# A nanobody interface on a DUF2493 domain-containing protein

The binder covered a surface of the target, a DUF2493 domain-containing protein, where helices, strands and loops brought nonpolar and charged side chains together.

Target sequence: MSTTNVLSSVHQKSHQKDRKGMTMRVAIIGSRKYENRRRIQEFIHKLRERWGDELEIVSGGQKDGADGYAKKYALEFDLNYSEFPPSHYPYNQHCVLESFNYGKPYAVWHYHSRNKNLIEYSDVVVAFIPKGITSKGTNSALKEAKKNEKKYVIIN

Starting nanobody: EVQLVESGGGLVQPGGSLRLSCAASGRTDDVVRFGWFRQAPGKGRELVASINIGSTRTYYPDSVEGRFTISRDNAKRMVYLQMNSLRAEDTAVYYCAAEDLASADFLYAYWGQGTQVTVSS

Predicted structure:
Amino acid sequence: MSTTNVLSSVHQKSHQKDRKGMTMRVAIIGSRKYENRRRIQEFIHKLRERWGDELEIVSGGQKDGADGYAKKYALEFDLNYSEFPPSHYPYNQHCVLESFNYGKPYAVWHYHSRNKNLIEYSDVVVAFIPKGITSKGTNSALKEAKKNEKKYVIIN
Amino acid sequence: EVQLVESGGGLVQPGGSLRLSCAASGRTDDVVRFGWFRQAPGKGRELVASINIGSTRTYYPDSVEGRFTISRDNAKRMVYLQMNSLRAEDTAVYYCAAEDLASADFLYAYWGQGTQVTVSS
Repeated sequence: MSTTNVLSSVHQKSHQKDRKGMTMRVAIIGSRKYENRRRIQEFIHKLRERWGDELEIVSGGQKDGADGYAKKYALEFDLNYSEFPPSHYPYNQHCVLESFNYGKPYAVWHYHSRNKNLIEYSDVVVAFIPKGITSKGTNSALKEAKKNEKKYVIIN
Repeated sequence: EVQLVESGGGLVQPGGSLRLSCAASGRTDDVVRFGWFRQAPGKGRELVASINIGSTRTYYPDSVEGRFTISRDNAKRMVYLQMNSLRAEDTAVYYCAAEDLASADFLYAYWGQGTQVTVSS
């Protein structure tokens, strides 16, 4: 069956391509309950107007919420895009999942490891969190960003 | 609103070195990138160095790569440009600039007043 999910989780852009030097890597994170897609669309559109070819959108690969909208609009606007989904093993482009892990749910530490990698890769973290909603996953990612002195912004 | 003040410009001989300083004040917590630009007479403004705050990644165009170094002192809220092996074509007014996410449509929304660098024998 397909191993493409693991291969597609590795960084699409070669690390040699990082020679661009001016790339601004913006991580879009947020609650799975974030539903204001127009807000995310408008934000990403503004980023494109600001940075153009320098812009790279980065997400955690969740299908719903802010991650899903980030992917949707990054692709719709033809932007550079990388995603960091959870993985049972460390990322590499040649990783083949062991068969006993096929279909297994991810543990909490898989998400934390993903968040750490996503944050280390990114220059800026932008979190979309609905008003009055506590998002443990998003808050955990923001704490990691603060610990690593990454610039972050919260948008509700 | 970020205020930027450059200093350290002057007259220097070819092959010499100079360090420019940029003091940042105001709401600097929102800044995501600092840049140094230069403008020679009759020419457009040219980016010569930038630093992405979150990752400390830097960029230099080919014309200055290997000779110029941008750096930052967080505690002092200072941004520096170390310029080595200076050439006559480096003569320009040098500007410190900053970007934040809060300024809607501006690439490098905040600018200093500039400091003159003259490379002449």

All structures were predicted, and the effect of each edit was inferred from computation rather than measured. Numbering is sequential along each chain and follows no antibody scheme. Residues belong to the binder unless assigned to the target. Each candidate was built on the best design so far, the incumbent, and its edits were carried forward only where stated.

## CDR1 and CDR3 with the neighbouring CDR2 contacts

The first candidate carried L107F, at a CDR3 leucine that lay against target R50. According to the structural model, the edit left binding essentially unaffected. Phenylalanine rested on the same arginine, suggesting that the ring added little to what leucine supplied.

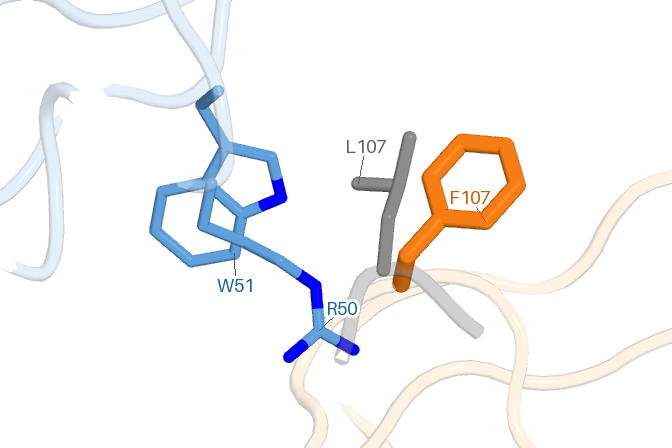
L107F beside target R50 and W51, with the old side chain gray, the new one orange and target residues blue. Dashes in these pictures mark polar contacts in a single prediction; the text follows the consensus of the predictions, so the two can differ.

V32Y+N52P+S103T+L107F spanned all three loops. V32 had touched target W51 and V124, N52 had hydrogen-bonded to target T23 and D123, and S103 and L107 had contacted target R50. Given these edits, predicted binding dropped sharply. No reliable pose emerged. Proline may have distorted CDR2, but its effect was not isolated.

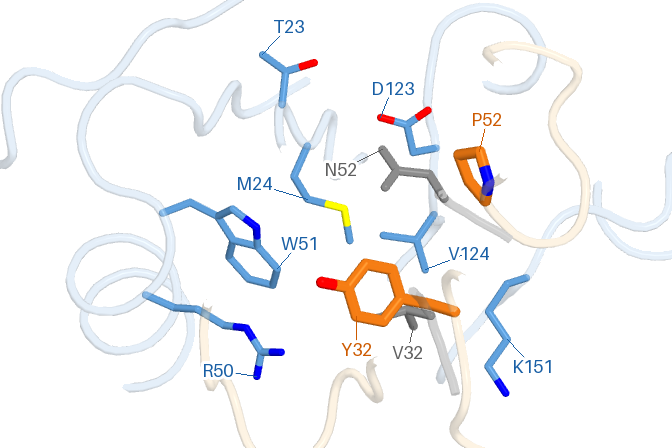
V32Y and N52P near target T23, M24, W51, D123 and V124.

D29S altered a CDR1 residue whose backbone hydrogen-bonded to target K151. The binder bearing it was predicted to stick about as well as the incumbent. Serine kept the bond, as expected of a contact made through the main chain.

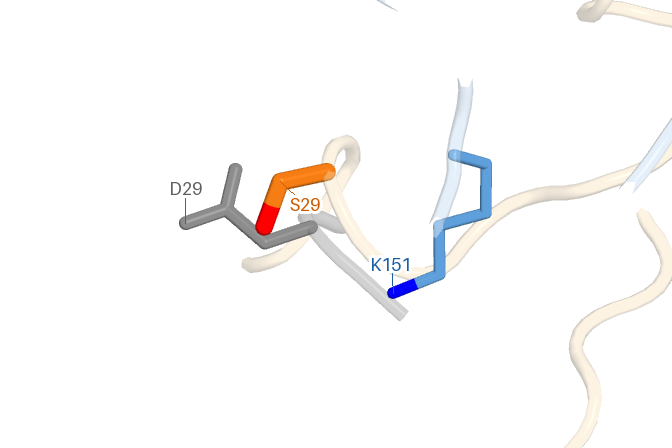
D29S beside target K151.

In V32F+N52V+L101V+Y108W, the replaced residues were V32 on target W51 and V124, N52 on target T23, M24 and D123, L101 on target V153, and Y108, which had no stable partner. Carrying these edits, the binder was predicted to bind far better, and it became the incumbent.

The pose shifted. F32 met target M24, V124 and K151, V52 lay against target D123, V101 reached target K151 and Y152, and W108 grazed target M22 and W51. The unedited F106 gained target M24, V26 and L47, while R33 lost a salt bridge to target E54. Better burial of nonpolar surface probably outweighed the lost polar bonds, although no single edit could be credited.

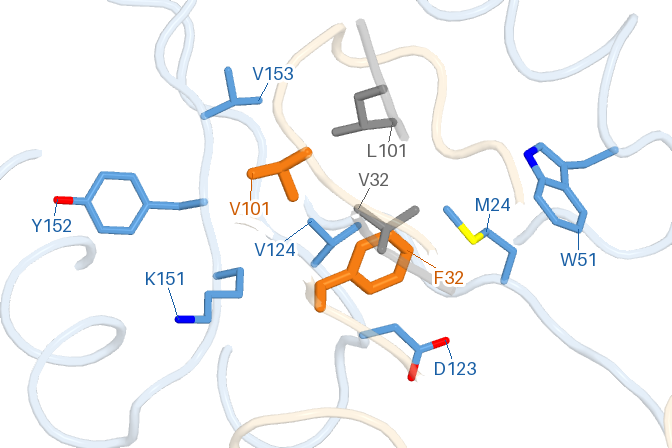
V32F and L101V among target M24, W51, V124, K151, Y152 and V153.

R33Q+V52A+Y59Q+W108Y changed V52 on target D123 and Y59 on target G21 and M22, along with R33 and W108, which both brushed target M22 and W51. Were these edits adopted, the model indicated, the target would be held far more weakly. The binder could not be placed with confidence. Several contacts around target M22 may have weakened together.

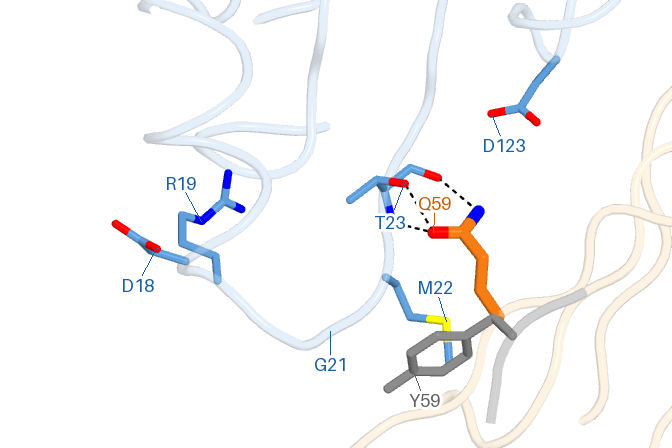
Y59Q near target G21, M22, T23 and D123.

## The CDR2 turn and the centre of CDR3

G54D added an acidic side chain where glycine had skimmed target N148, E149 and K150. According to the structural model, it greatly decreased binding. No dependable pose resulted. Repulsion from target E149 or strain in the turn were plausible causes, since glycine permits backbone angles that other residues resist.

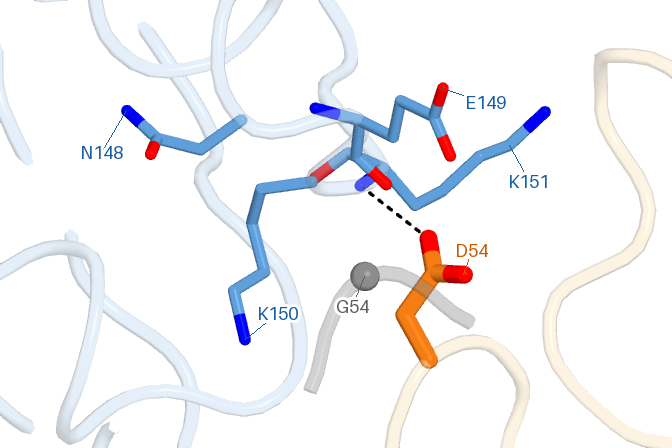
G54D beside target N148, E149, K150 and K151.

R33G+G54S changed the same glycine together with R33, which lightly touched target M22, T23, M24 and W51. Modelled binding, given this pair, fell steeply. The pose was unresolved. Removing the long arginine may have loosened CDR1, but this candidate alone could not separate the two edits.

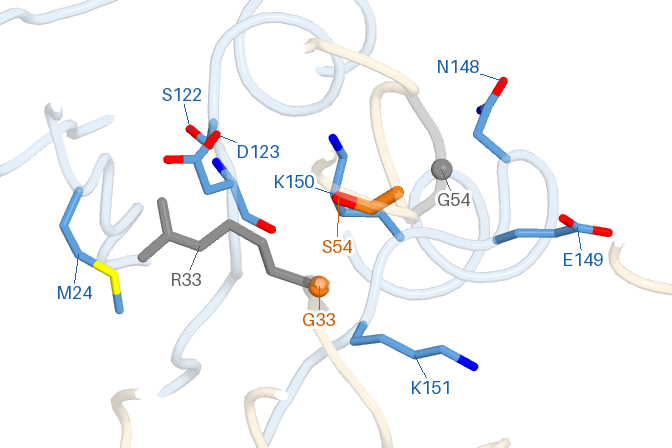
R33G+G54S laid onto the earlier design's pose, near target M24, D123, E149 and K150.

A104L enlarged a CDR3 alanine in marginal contact with target F43, K46, L47 and V153. The binder bearing it was expected to stick about as well as the incumbent. Leucine settled against target V153 and I155, and R57 gained a hydrogen bond to target T23. The contacts did not explain the lack of benefit.

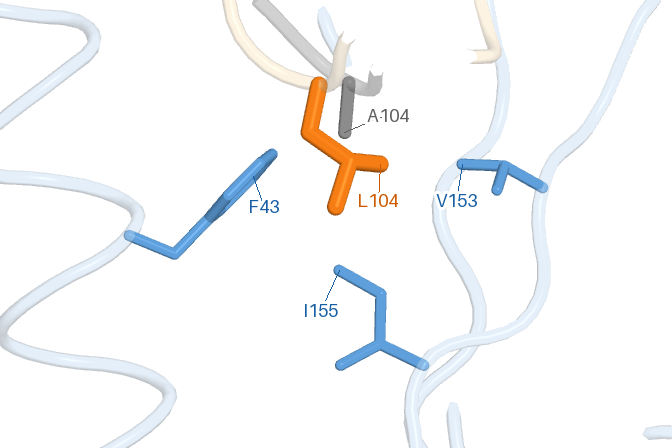
A104L beside target F43, V153 and I155.

I53Y replaced an isoleucine that grazed target E149, K150 and K151. Carrying it, the binder bound far worse than the incumbent in the model. Tyrosine leaned on target K151 and the pose moved: F32 lost that lysine, F106 lost target M24, and R33 approached the like charge of target R50. The larger ring appeared to gain its contact at the expense of the wider fit.

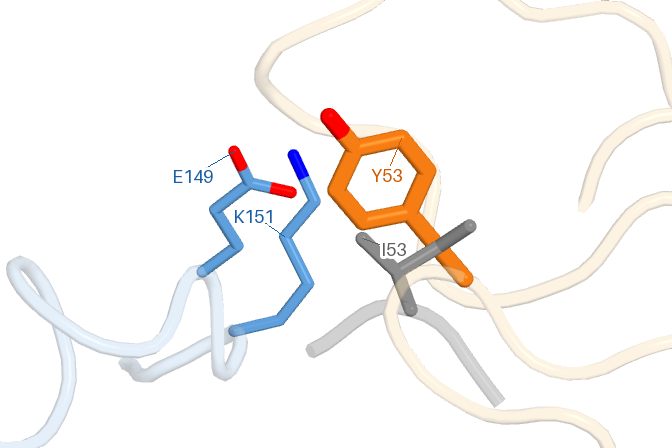
I53Y beside target E149 and K151.

G54K+S55T altered the glycine near target N148, E149 and K150 and a serine just within reach of target E120 and K150. With this pair adopted, the target was predicted to be held much more weakly. No credible pose was found. Both charges had now fared poorly at position 54, suggesting a constraint of size or backbone shape, although S55T may have contributed.

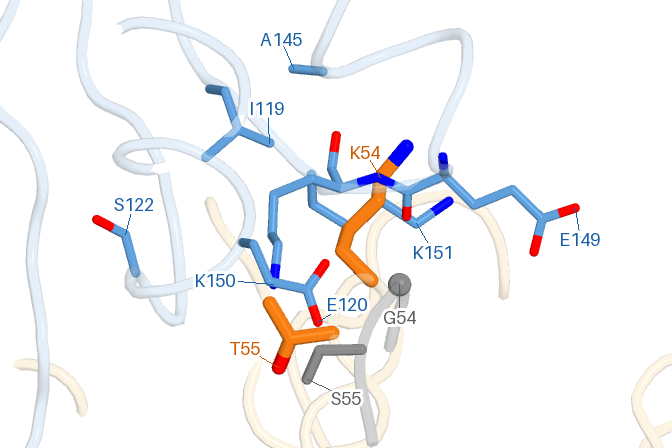
G54K+S55T laid onto the earlier design's pose, near target E120, E149, K150 and K151.

F106M replaced a ring nestled among target M24, V26, F43, L47, V124 and V126, at a residue whose backbone also hydrogen-bonded to target W51. According to the structural model, the edit decreased binding severely. Methionine only brushed target R50. Although nonpolar, its flexible chain apparently could not stand in for a broad, rigid ring in this pocket.

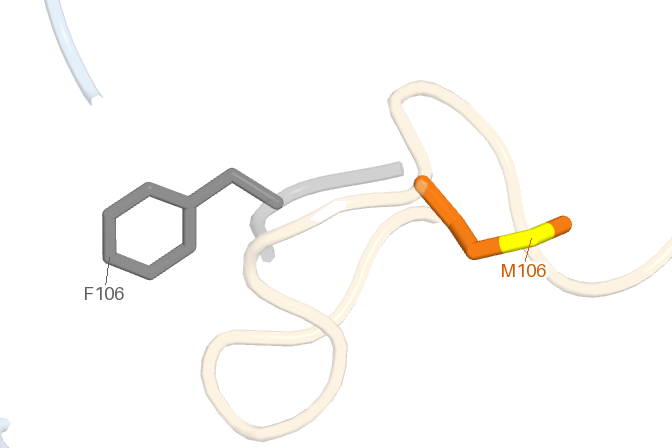
F106M, with the old binder laid onto the new pose.

G54S+L107A changed the glycine skimming target N148, E149 and K150 and the leucine on target R50. Given these edits, predicted binding rose, and the candidate became the incumbent. S54 lay against target E149 and K150 and hydrogen-bonded to the latter, while A107 still touched target R50. R33 gained packing against target M22 and M24, and D105 traded its salt bridge with target K46 for a backbone hydrogen bond to target W51. The smaller residue at 107 may have let CDR3 sit more snugly.

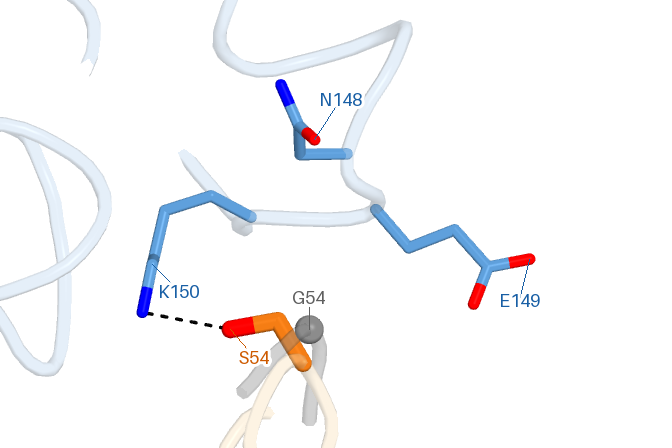
G54S beside target N148, E149 and K150.

## Contacts around target M22, R50 and D123

S50E+V52N replaced a serine that grazed target M22 and the valine against target D123. The binder bearing both edits was predicted to stick far worse than the incumbent. Its placement was uncertain. Asparagine had been accommodated in the starting pose, so either it suited the shifted pose less well or the added glutamate was costly, or both.

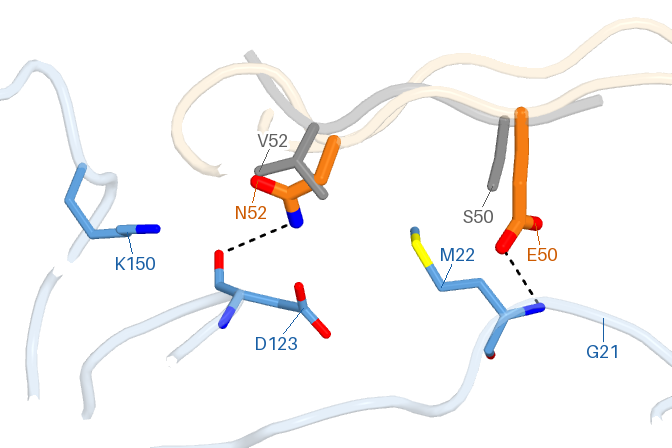
S50E+V52N near target G21, M22, D123 and K150.

Next came R33L+S50T+D105Y+F106V. R33 had formed a salt bridge with target D123 and D105 another with target R50, while S50 grazed target M22 and F106 filled the nonpolar pocket. Carrying these edits, the binder was computed to bind far worse than the incumbent.

In a shifted pose, L33 touched target M24 and W51, T50 still grazed target M22, and Y105 met target F43 and K46. V106 made only glancing contact with target R50. The vacated pocket recalled F106M and was a likely cause, perhaps compounded by the lost salt bridges.

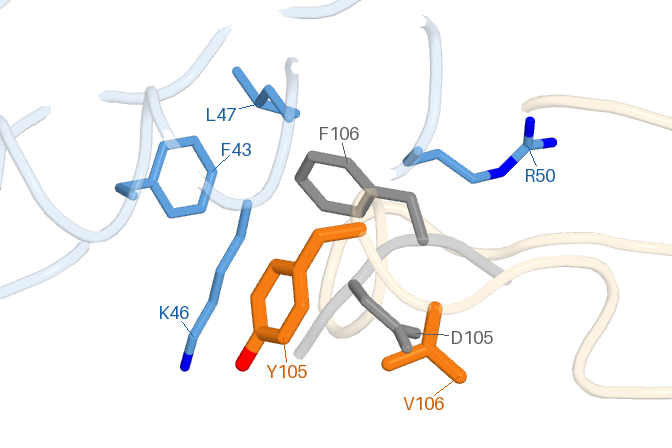
D105Y and F106V near target F43, K46, L47 and R50, with the old binder laid onto the new pose.

F34Y+W108Y changed F34, which had no persistent target contact, and W108, which rested on target M22 and W51. Were the pair adopted, the target would be held more weakly in the model. Y34 likewise found no steady partner, and Y108 merely skimmed target R50 and W51. Both R33 and the binder's framework L47 lost their packing against target M22. Tryptophan may have supported this cluster, though an internal effect of F34Y remained possible.

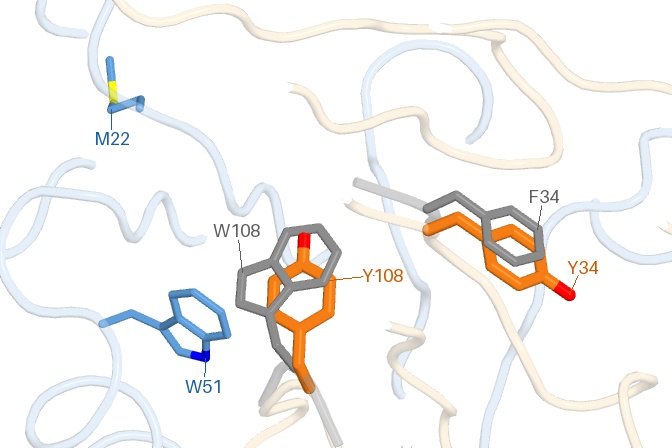
F34Y+W108Y near target M22 and W51.

V31M+S54R+D105S+F106V altered V31 at the edge of target K151, S54 on target E149 and K150, D105 on target K46, R50 and W51, and F106 in the pocket. According to the structural model, the combination greatly decreased binding. No trustworthy pose was obtained. Loss of the ring and a long, charged residue at 54 were both plausible causes.

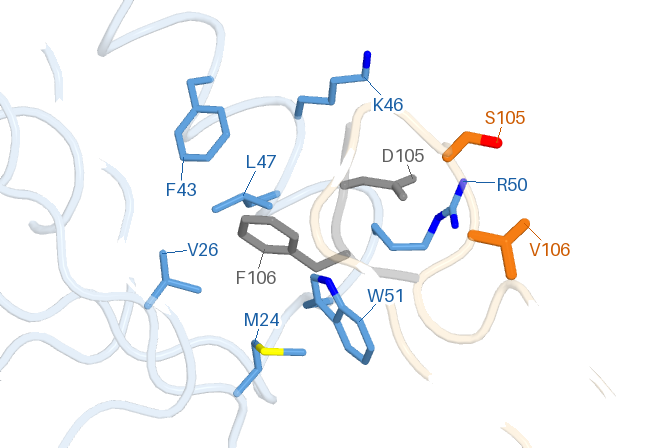
D105S and F106V laid onto the earlier design's pose, near target V26, F43, K46, L47 and R50.

## The rim at target K150 and K151

D29N+D30E changed adjacent CDR1 aspartates, the first bonded through its backbone to target K151 and the second just touching it. The binder bearing them was predicted to stick about as well as the incumbent. Both contacts persisted, again suggesting that the charge at 29 mattered little.

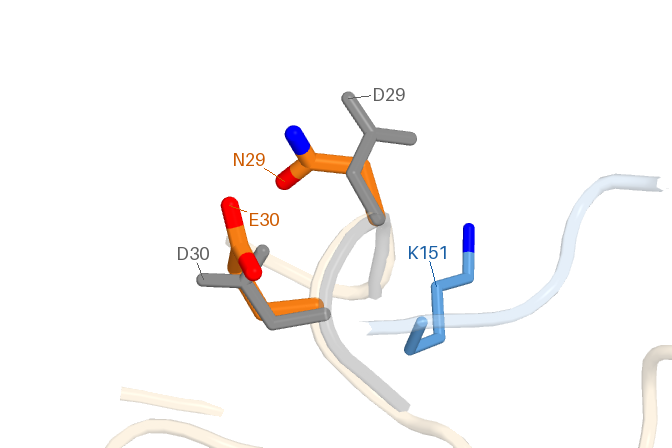
D29N+D30E beside target K151.

S54G removed the serine side chain at a position that touched target E149 and hydrogen-bonded to target K150. Carrying it, the binder was predicted to bind better than the incumbent, which it replaced. Glycine made only light contacts, but S55 now lay against target E120 and hydrogen-bonded to target K150, and the T56 backbone bonded to target E120. A more flexible turn probably helped these neighbours settle. Because the reversion left L107A as the only remaining edit from G54S+L107A, it assigned that earlier gain to the alanine.

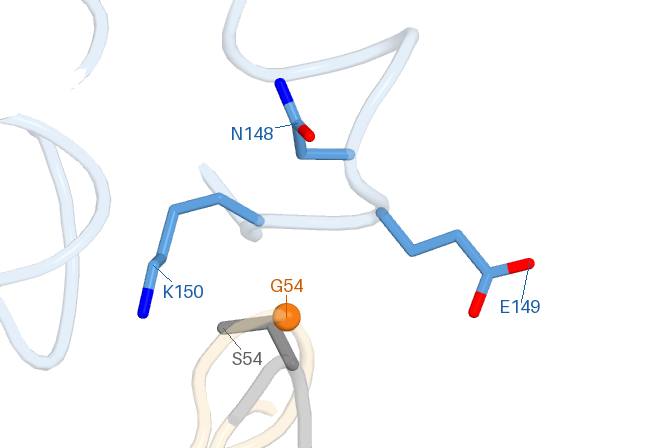
S54G beside target N148, E149 and K150.

## The whole interface

The best design carried V32F+N52V+L101V+L107A+Y108W. It was predicted to bind far better than the starting nanobody, with a confidently modelled interface.

Final sequence: EVQLVESGGGLVQPGGSLRLSCAASGRTDDVFRFGWFRQAPGKGRELVASIVIGSTRTYYPDSVEGRFTISRDNAKRMVYLQMNSLRAEDTAVYYCAAEDVASADFAWAYWGQGTQVTVSS

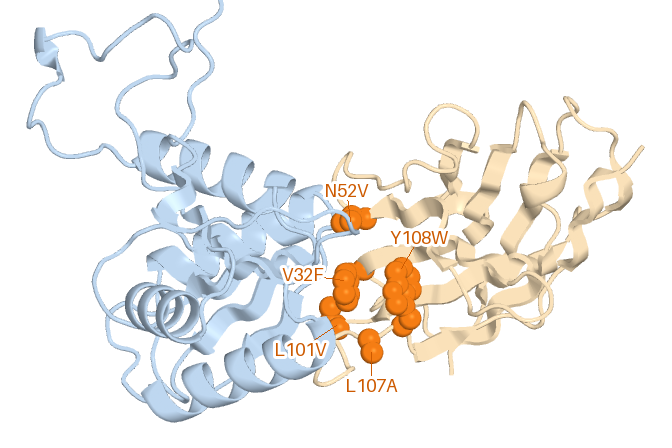
The whole final complex, with the target pale blue, the binder pale orange and side chains that differ from the start as orange spheres.

The predictions favored a binder anchored by phenylalanine at 106, in the pocket of target V26, F43, L47, V124 and V126. Around it they favored aromatic F32 against target M24, V124 and K151, tryptophan at 108 against target M22, and compact valines at 52 and 101, although these four were supported only as a group. R33 and R57 supplied salt bridges to target D123, while Y59 and framework L47 helped cover target M22. Small residues were preferred at two sites: alanine at 107, beside target R50, and glycine at 54, in the turn that presented S55 and T56 to target E120.

Positions 29, 30 and 104 tolerated the edits tried without benefit. The predictions argued against replacing the ring at 106, putting tyrosine at 53 or placing a charge at 54. Less directly, since those edits never came alone, they also argued against giving up R33 or W108.